The starting design is a 64-residue minibinder with two helices. Its target is a Propionibacteriaceae protein annotated as a polyketide cyclase/dehydrase and lipid transport protein, or possibly one domain of it.

Target: MPAQYHFLSEYRFRGDPERLWEPLVDVEQWPAWWSWLKRIEVLRPATGPDGLGSSIRSTVRAPAGYGLVYTIEVEFVDRPRRIDITSTGDLIGVGRFQLGSGPEAVATLAFTWLVSTPKRWMSAAAPVARPMFVWNHDRMMRAFGEGLAERSGLELLEVRNSSLRPGDPGFQVMPPAPA

Starting binder: MVRISKTIKRLLFKYLDLSIEYYYVKRRSDGSKEDKKKAKELLKQMKEVEKELRRAYEEWAKEQ

Folding the sequences together gives this model.
């Protein structure tokens, strides 16, 4: 059975949330500010604005040294508030970026990532692999917020990383992918 | 490369919608009866979508 993960990364920045939009949709530049993303390959160019319809192969190398290669398709864009993606490859599932505003001139960004992975070592050693994968994911997503802050020129105020665990309500959200 | 069907994709995003709402209801909750009732309803809907997902996945897998 592939391991399943439900991640939420939430960020608070000082400033205008629209300043976050341009770096976010400029996916080809992500490796320049998100160091764990090593390569981007555009497999299919966008058919609409802000990357809509594009297919992008991503190569990630985690802090612990393991690699992930997955292909993102941009399924829905509602500028400047929301982007929905699907993923195939080493991470299979769906994701959503949501931008908004909070009190006191705060910009908010949330990324929800519902995925499974066919990597057998993650399934075979689940009690150990899950905490390690979550730790690495959280480190990578903290770096994402820091890089986005630098690229947008906004001050990063807070990063909150959350995940559902086995046994939590709503955890088993996807059936396993076929072998 | 595994490709997912349009049906599975729609159901995954429906599940994602519900799970996001569930998360925020649980995080904002003061323990009120209204919040507990909402959370329970969302879990019920998520369970129904999970059943639909399983069926859709099984049909998709037969075609592969």

The binder's first helix lies across the target's strands. Its Leu12, Phe13 and Leu16 gather around the target's Val94, while Lys9, Asp17 and Arg27 form salt bridges with the target's Glu75, Arg96 and Glu10. The second helix touches a proline-rich stretch near the target's C-terminus.

All structures and changes in binding here come from computation, not measurement. Each step mutates the parent sequence, meaning the best design so far.

## Step 1

What do Phe13→Asn, Leu43→Ile, Glu50→Lys and Tyr57→Ile do to the interaction with the target?

Result: They are predicted to loosen it greatly, and the parent stays.

No reliable pose emerges. In the parent, Phe13 covers the target's Glu75, Asp84, Thr86 and Val94, Leu43 meets Pro169, and Tyr57 rests on Pro175 and Pro176. Small, polar asparagine is probably a poor substitute for that broad phenyl ring, though no mutation is tested alone.

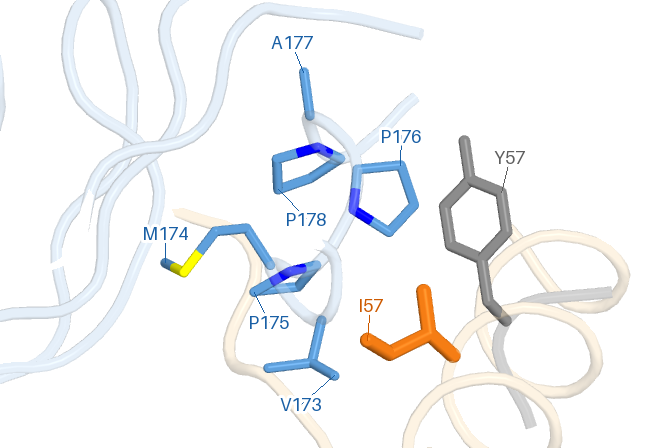
Tyr57→Ile near the target's Pro175 and Pro176, with the old side chain gray, the new one orange and target residues blue. Only one of the repeated predictions is pictured each time, with dashes for its possible hydrogen bonds; the discussion ignores those that don't recur across predictions.

## Step 2

Gain, loss or no change from Tyr15→Lys, Val25→Ile, Arg27→Lys and Glu50→Gln?

Result: No real change is predicted, so the parent stays.

Lys15 gives up tyrosine's hydrogen bond to the target's Gly170 backbone and lies against Leu114 and Gln172. Lys27 preserves the salt bridge to the target's Glu10, Gln50 bonds to its Val173 backbone, and Ile25 makes no lasting contact. These exchanges may simply balance.

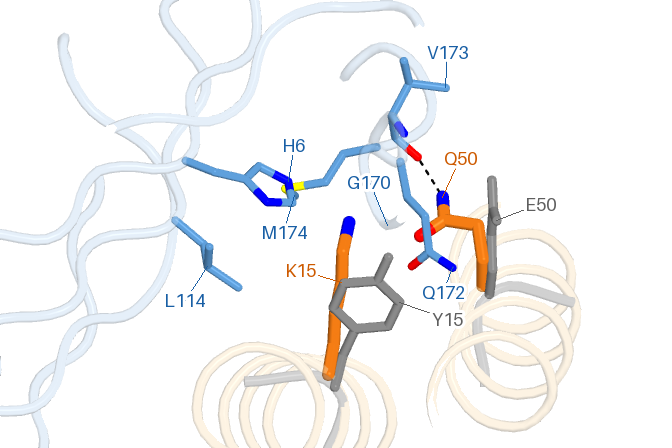
Tyr15→Lys and Glu50→Gln with the target's Leu114, Gly170, Gln172 and Val173.

## Step 3

Which way does affinity move with Leu12→Phe, Leu16→Val, Asp17→Ser and Leu43→Gln?

Result: Far downward, by prediction, and the mutations are dropped.

The binder finds no dependable placement. Both Leu12 and Leu16 normally sit on the target's Val94, so enlarging one and shortening the other may spoil the fit. Serine also lacks the charge that pairs Asp17 with the target's Arg96.

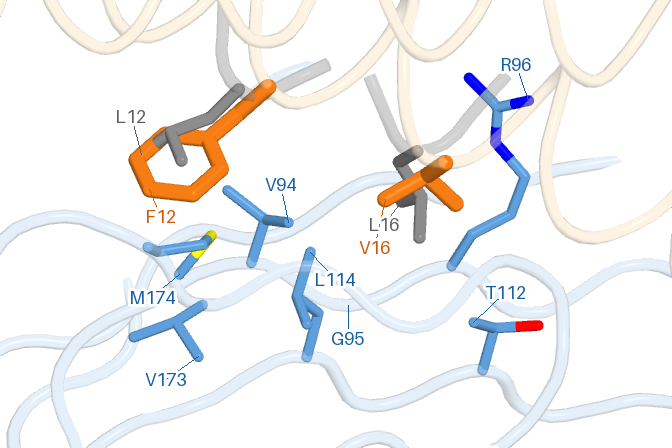
Leu16→Val and Leu12→Phe around the target's Val94, Thr112 and Met174.

## Step 4

A colleague expects Met1→Leu, Glu50→Thr, Tyr57→Leu and Trp60→Val to weaken binding. Is that so?

Result: No, predicted binding is comparable, and the parent stays.

Leu57 still meets the target's Pro175 and exchanges Pro176 for Pro178. Leu1 and Thr50 only graze the target, as Trp60 did before valine replaced it. The aromatic rings at this end of the second helix appear dispensable here.

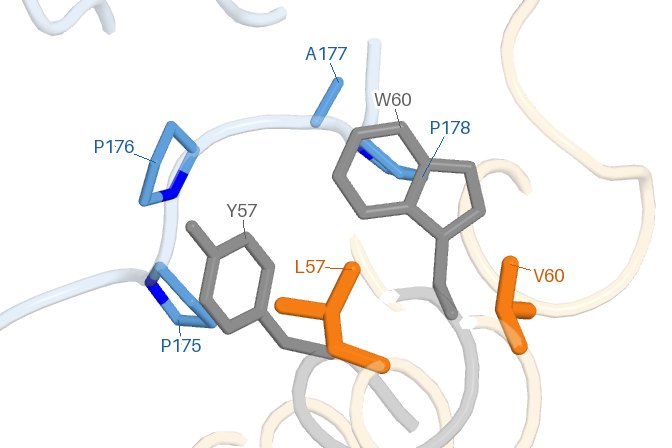
Tyr57→Leu and Trp60→Val beside the target's Pro175, Pro176 and Pro178.

## Step 5

In what direction, if any, would Leu16→Tyr, Asp17→Gln, Arg27→Ala and Tyr57→Asn move binding?

Result: Steeply downward in the prediction; none is kept.

No convincing complex forms. Tyrosine may be too bulky for Leu16's place against the target's Val94, Gly95 and Thr112. Neutral Gln17 and Ala27 also cannot form the salt bridges to its Arg96 and Glu10, so the blame cannot be narrowed down.

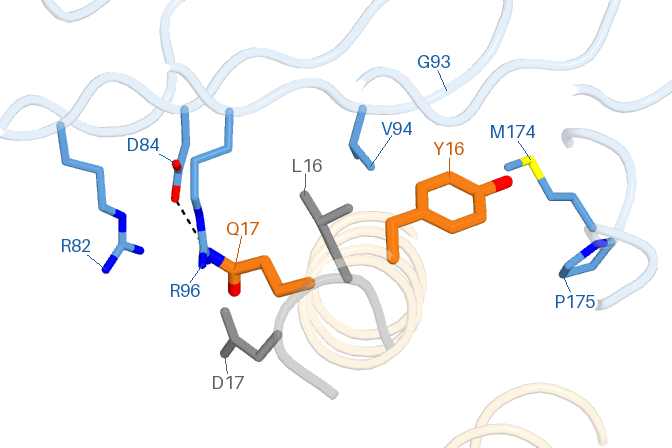
Leu16→Tyr and Asp17→Gln near the target's Val94 and Arg96.

## Step 6

Are Phe13→Ala, Tyr23→Phe, Tyr24→Arg and Leu43→Ala deleterious to binding?

Result: Yes, severely so in the model, and the parent stays.

Ala13 abandons the target surface that phenylalanine covered and merely brushes Arg96. Phe23 still lies on the target's Leu8 but has no hydroxyl to bond with Ser162, and Arg24 loses tyrosine's hydrogen bond to Glu10. Ala43 retains the target's Pro169, which suggests the damage lies in the first helix.

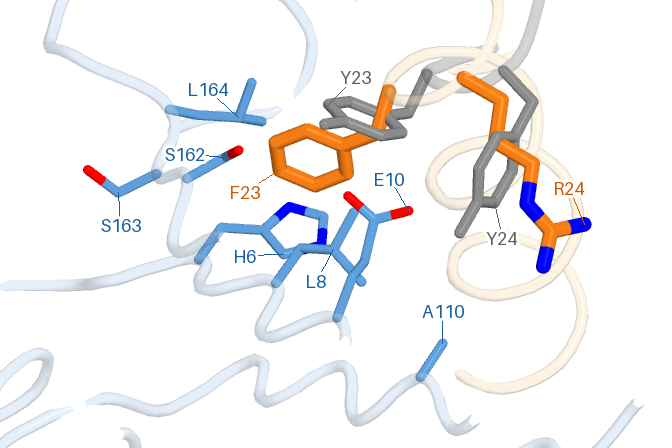
Tyr23→Phe and Tyr24→Arg with the target's Leu8, Glu10 and Ser162.

## Step 7

What happens to the interaction with Tyr15→Lys, Tyr22→Lys, Lys26→Leu and Arg27→Lys?

Result: Nothing notable; it is predicted to hold, and the parent stays.

The new lysines inherit the old jobs: Lys15 bonds to the target's Gly170 backbone, Lys22 lies on Pro169, and Lys27 pairs with Glu10. Lysine's long hydrocarbon stem can plausibly supply some of a ring's packing. Leu26 makes no regular contact.

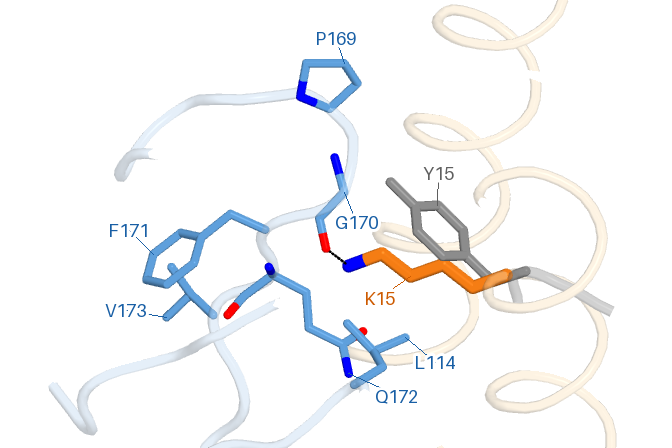
Tyr15→Lys beside the target's Leu114 and Gly170.

## Step 8

Do Tyr22→Lys, Lys37→Ala, Met46→Ile and Tyr57→Phe bring a gain, a loss or no change?

Result: Essentially no change in computed binding; none is kept.

The binder shifts. Lys22 leaves the target's Pro169 to bond with the Arg165 backbone, Ile46 reaches Pro166, and Phe57 lies along Val173 to Pro175. Ala37 stays out of contact. This stretch of the target seems to accept several arrangements equally well.

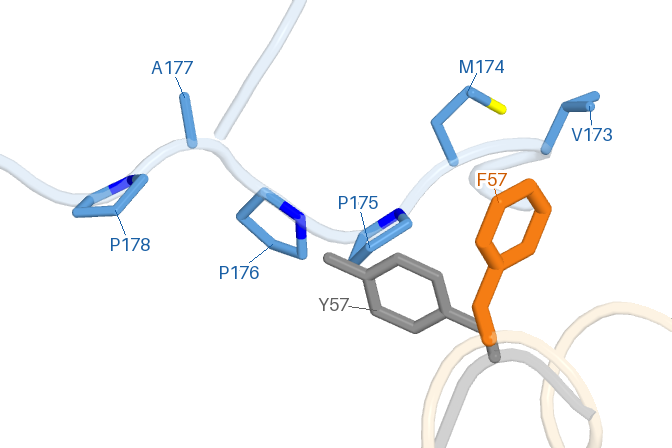
Tyr57→Phe near the target's Val173, Met174 and Pro175.

## Step 9

Which direction does affinity take with Ser19→Arg, Tyr22→Lys, Arg27→Lys and Tyr57→Phe?

Result: Neither; predicted affinity stays put, as does the parent.

Ser19 only skims the target's His6, whereas Arg19 extends to Leu114 and Leu164. Lys27 and Phe57 hold on to the target's Glu10 and Pro175, but Lys22 loses contact, and the binder's Tyr23 parts from the target's Ser162. Added and lost packing may cancel.

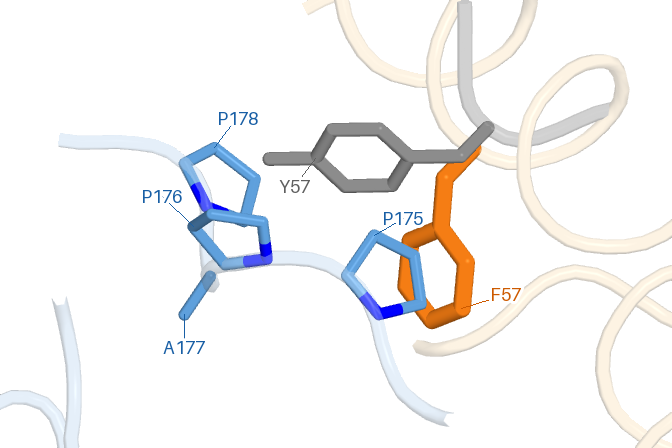
Tyr57→Phe beside the target's Pro175 and Pro176.

## Step 10

Is my colleague right that Ser19→Phe, Arg27→Gln, Gly31→Lys and Arg54→Gln make the binder bind more poorly?

Result: No, it is predicted to bind more strongly, and this becomes the parent sequence.

Phe19 spreads over the target's His6, Thr112, Leu114 and Pro166, a largely nonpolar patch that serine left unfilled. Gln27 gives up the bridge to the target's Glu10 and settles on Val173, removing a positive charge from beside Arg160. Lys31 and Gln54 contact little or nothing.

The pose shifts, letting the binder's Tyr15 bond to the target's His6 and its Lys9 pair with the target's Glu73. The new ring is a likely contributor, but the gain belongs to the whole set.

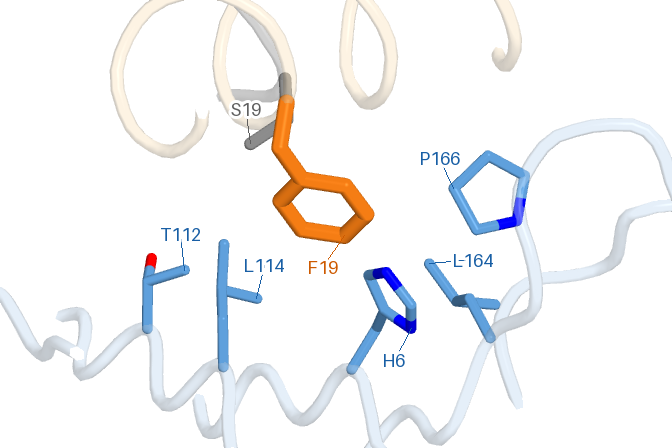
Ser19→Phe among the target's His6, Thr112, Leu114 and Pro166.

## Step 11

Where, if anywhere, would Lys9→His, Phe13→Tyr, Tyr23→Leu and Leu53→Asp move binding?

Result: Sharply downward, as modelled; the step 10 parent stays.

No trustworthy pose remains. Histidine, shorter and mostly neutral, is ill suited to Lys9's bridges with the target's Glu73 and Glu75. Tyr13 adds a hydroxyl where the ring may have no room, and Leu23 cannot make tyrosine's hydrogen bonds to the target's Glu10 and Ser162. Any of these could matter.

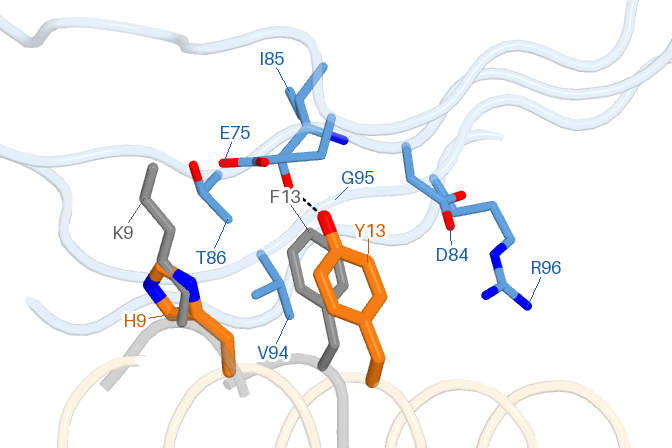
Phe13→Tyr and Lys9→His near the target's Glu75, Asp84, Thr86 and Val94.

## Step 12

Do Phe19→Leu, Tyr24→Phe, Glu50→Tyr and Leu53→Tyr harm binding?

Result: Yes, the predicted harm is large, and they are discarded.

Of phenylalanine's partners on the target, Leu19 keeps only His6, and Phe24 loses an already faint contact. The binder moves, with Tyr50 and Tyr53 bonding to the backbone of the target's Val173 and Pro175. These additions apparently cannot make up for the poorer fit on the strands.

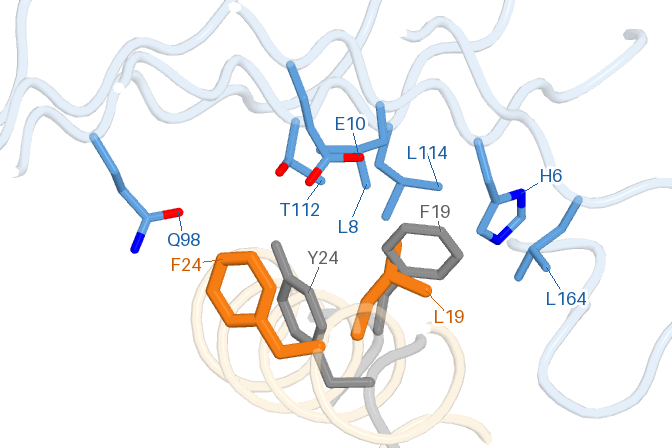
Phe19→Leu and Tyr24→Phe with the target's His6, Glu10, Thr112 and Leu114.

## Step 13

What do Arg3→Lys, Ile4→Met, Ser5→Asp and Met46→Ile do to the interaction?

Result: They tighten it in the prediction, giving a new parent sequence.

Ile4 touched the target's Thr86; longer, flexible Met4 also reaches Thr88 and Gly93. Lys3 takes over from the binder's Lys9 in pairing with the target's Glu73, though it remains near the positive Arg44. Ile46 keeps the target's Pro166, and Asp5 has no persistent partner. A better-seated N-terminal loop is a plausible explanation.

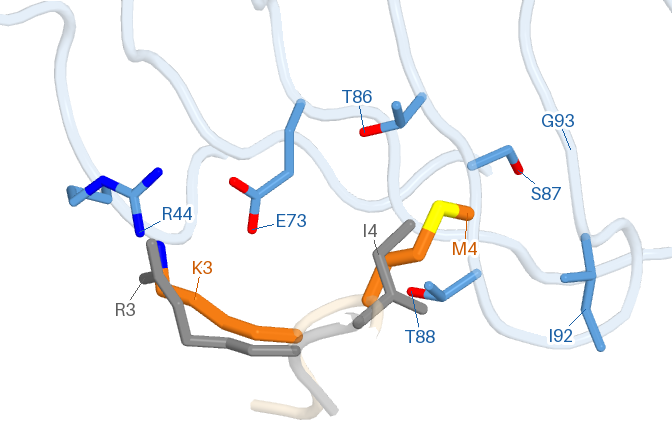
Ile4→Met and Arg3→Lys near the target's Arg44, Glu73, Thr86, Thr88 and Gly93.

## Step 14

Gain, loss or no change from Tyr23→Ile, Gln27→Glu, Leu43→Ile and Tyr57→Leu?

Result: A predicted loss, so the step 13 parent stays.

Ile23 still touches the target's Leu8 and Phe171 but cannot bond to Glu10, and the binder's Tyr24 loses its bond there too. Glu27 and Ile43 keep the old contacts, while Leu57 leaves the target's Met1. The missing hydrogen bonds may account for part of the drop.

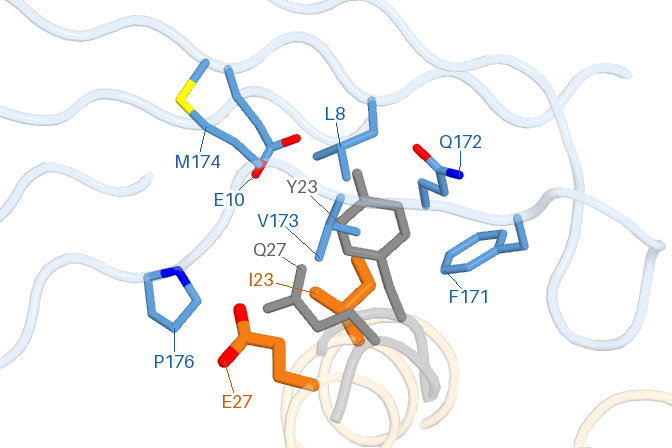
Tyr23→Ile and Gln27→Glu with the target's Leu8, Glu10, Phe171 and Val173.

## Step 15

Which way does affinity go with Leu12→Met, Tyr23→Phe, Tyr24→Trp and Leu53→Trp?

Result: Predicted affinity falls a long way; none is kept.

Neither Phe23 nor Trp24 bonds to the target's Glu10, as both tyrosines did. Met12 retains the target's Gly93 and Val94, but the pose shifts and Trp53 lands on Pro175 in place of Met1. Aromatic bulk seems not to replace well-placed hydroxyls.

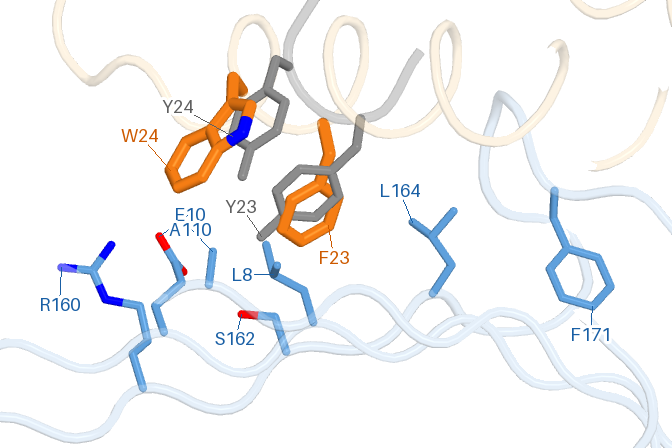
Tyr23→Phe and Tyr24→Trp near the target's Leu8, Glu10 and Phe171.

## Step 16

My colleague thinks Phe19→Gln, Gln27→Lys, Glu50→Gln and Gln54→Arg weaken binding. Do you agree?

Result: Yes, binding is predicted to weaken, and the parent stays.

Polar Gln19 leaves the patch around the target's Leu114 and bonds to the Gly170 backbone. Lys27 brings positive charge back beside the target's Arg160, with no salt bridge in return. As the binder shifts, Gln50 moves to the target's Gln172 and Arg54 makes no stable contact. Lost packing and repulsion probably both contribute.

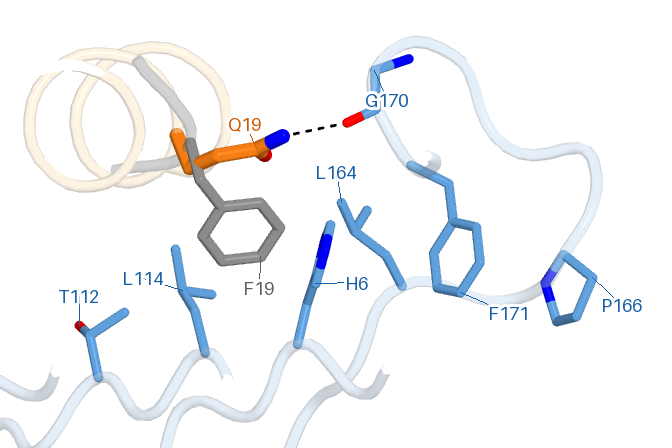
Phe19→Gln with the target's His6, Leu114, Pro166 and Gly170.

## Step 17

In what direction, if any, would Val2→Thr, Tyr23→His, Ile46→Met and Leu53→Phe move binding?

Result: Downward, by prediction; the mutations are dropped.

His23 keeps only the target's Leu8, perhaps being too short to reach Glu10. The pose changes: Met46 leaves the target's Pro166, as do the binder's Phe19 and Tyr22, and Phe53 moves onto the target's Met174 and Pro175. Thr2, like valine, only grazes the surface.

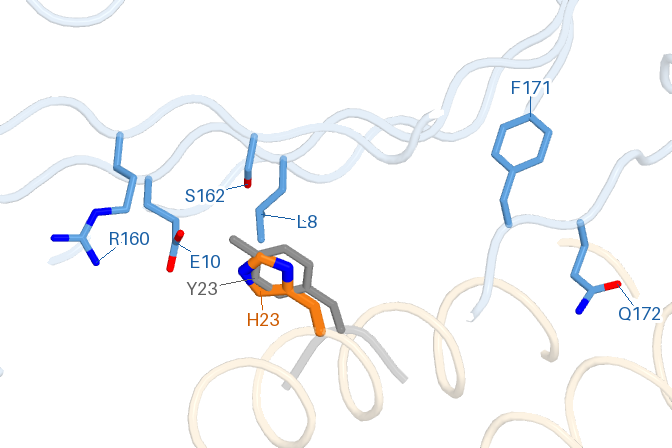
Tyr23→His near the target's Leu8, Glu10, Ser162 and Phe171.

## What this target wants

The best design combines the mutations of steps 10 and 13, and it is predicted to bind far better than the start, with a confidently modelled interface.

Final binder: MVKMDKTIKRLLFKYLDLFIEYYYVKQRSDKSKEDKKKAKELLKQIKEVEKELQRAYEEWAKEQ

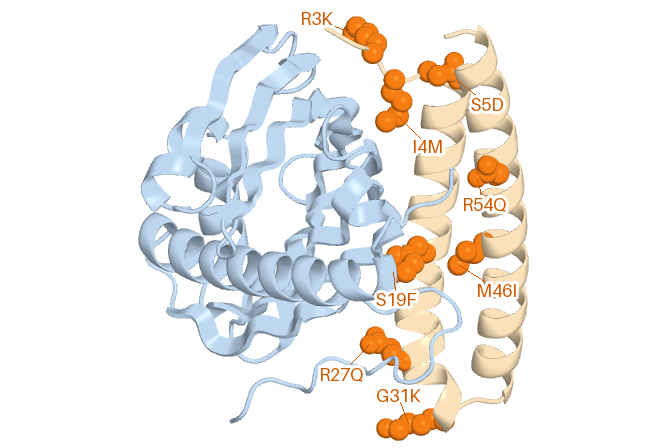
The final complex, with the target pale blue, the binder pale orange and side chains that differ from the start as orange spheres.

Because mutations come in groups, each position's role is an inference. The predictions favor a first helix with closely fitted nonpolar side chains: Leu12, Phe13 and Leu16 around the target's Val94, and Phe19 over its His6, Thr112, Leu114 and Pro166. Met4 extends this packing to the target's Thr88.

Around that core, they favor positive Lys3 and Lys9 facing the target's Glu73 and Glu75, negative Asp17 facing its Arg96, and Tyr23 and Tyr24 offering hydroxyls to its Glu10. In the final pose, neutral Gln27 suits the neighborhood of the target's Arg160. Binder positions 15, 22 and 57 are more forgiving, at least in the starting pose.

The predictions disfavor every tested set that replaces the binder's Phe13, Leu16, Asp17, Phe19, Tyr23 or Tyr24, and likewise Lys9, Leu12 or Leu43. They also argue against aromatic residues at binder position 53, which repeatedly accompany a shift toward the target's Pro175 and weaker computed binding.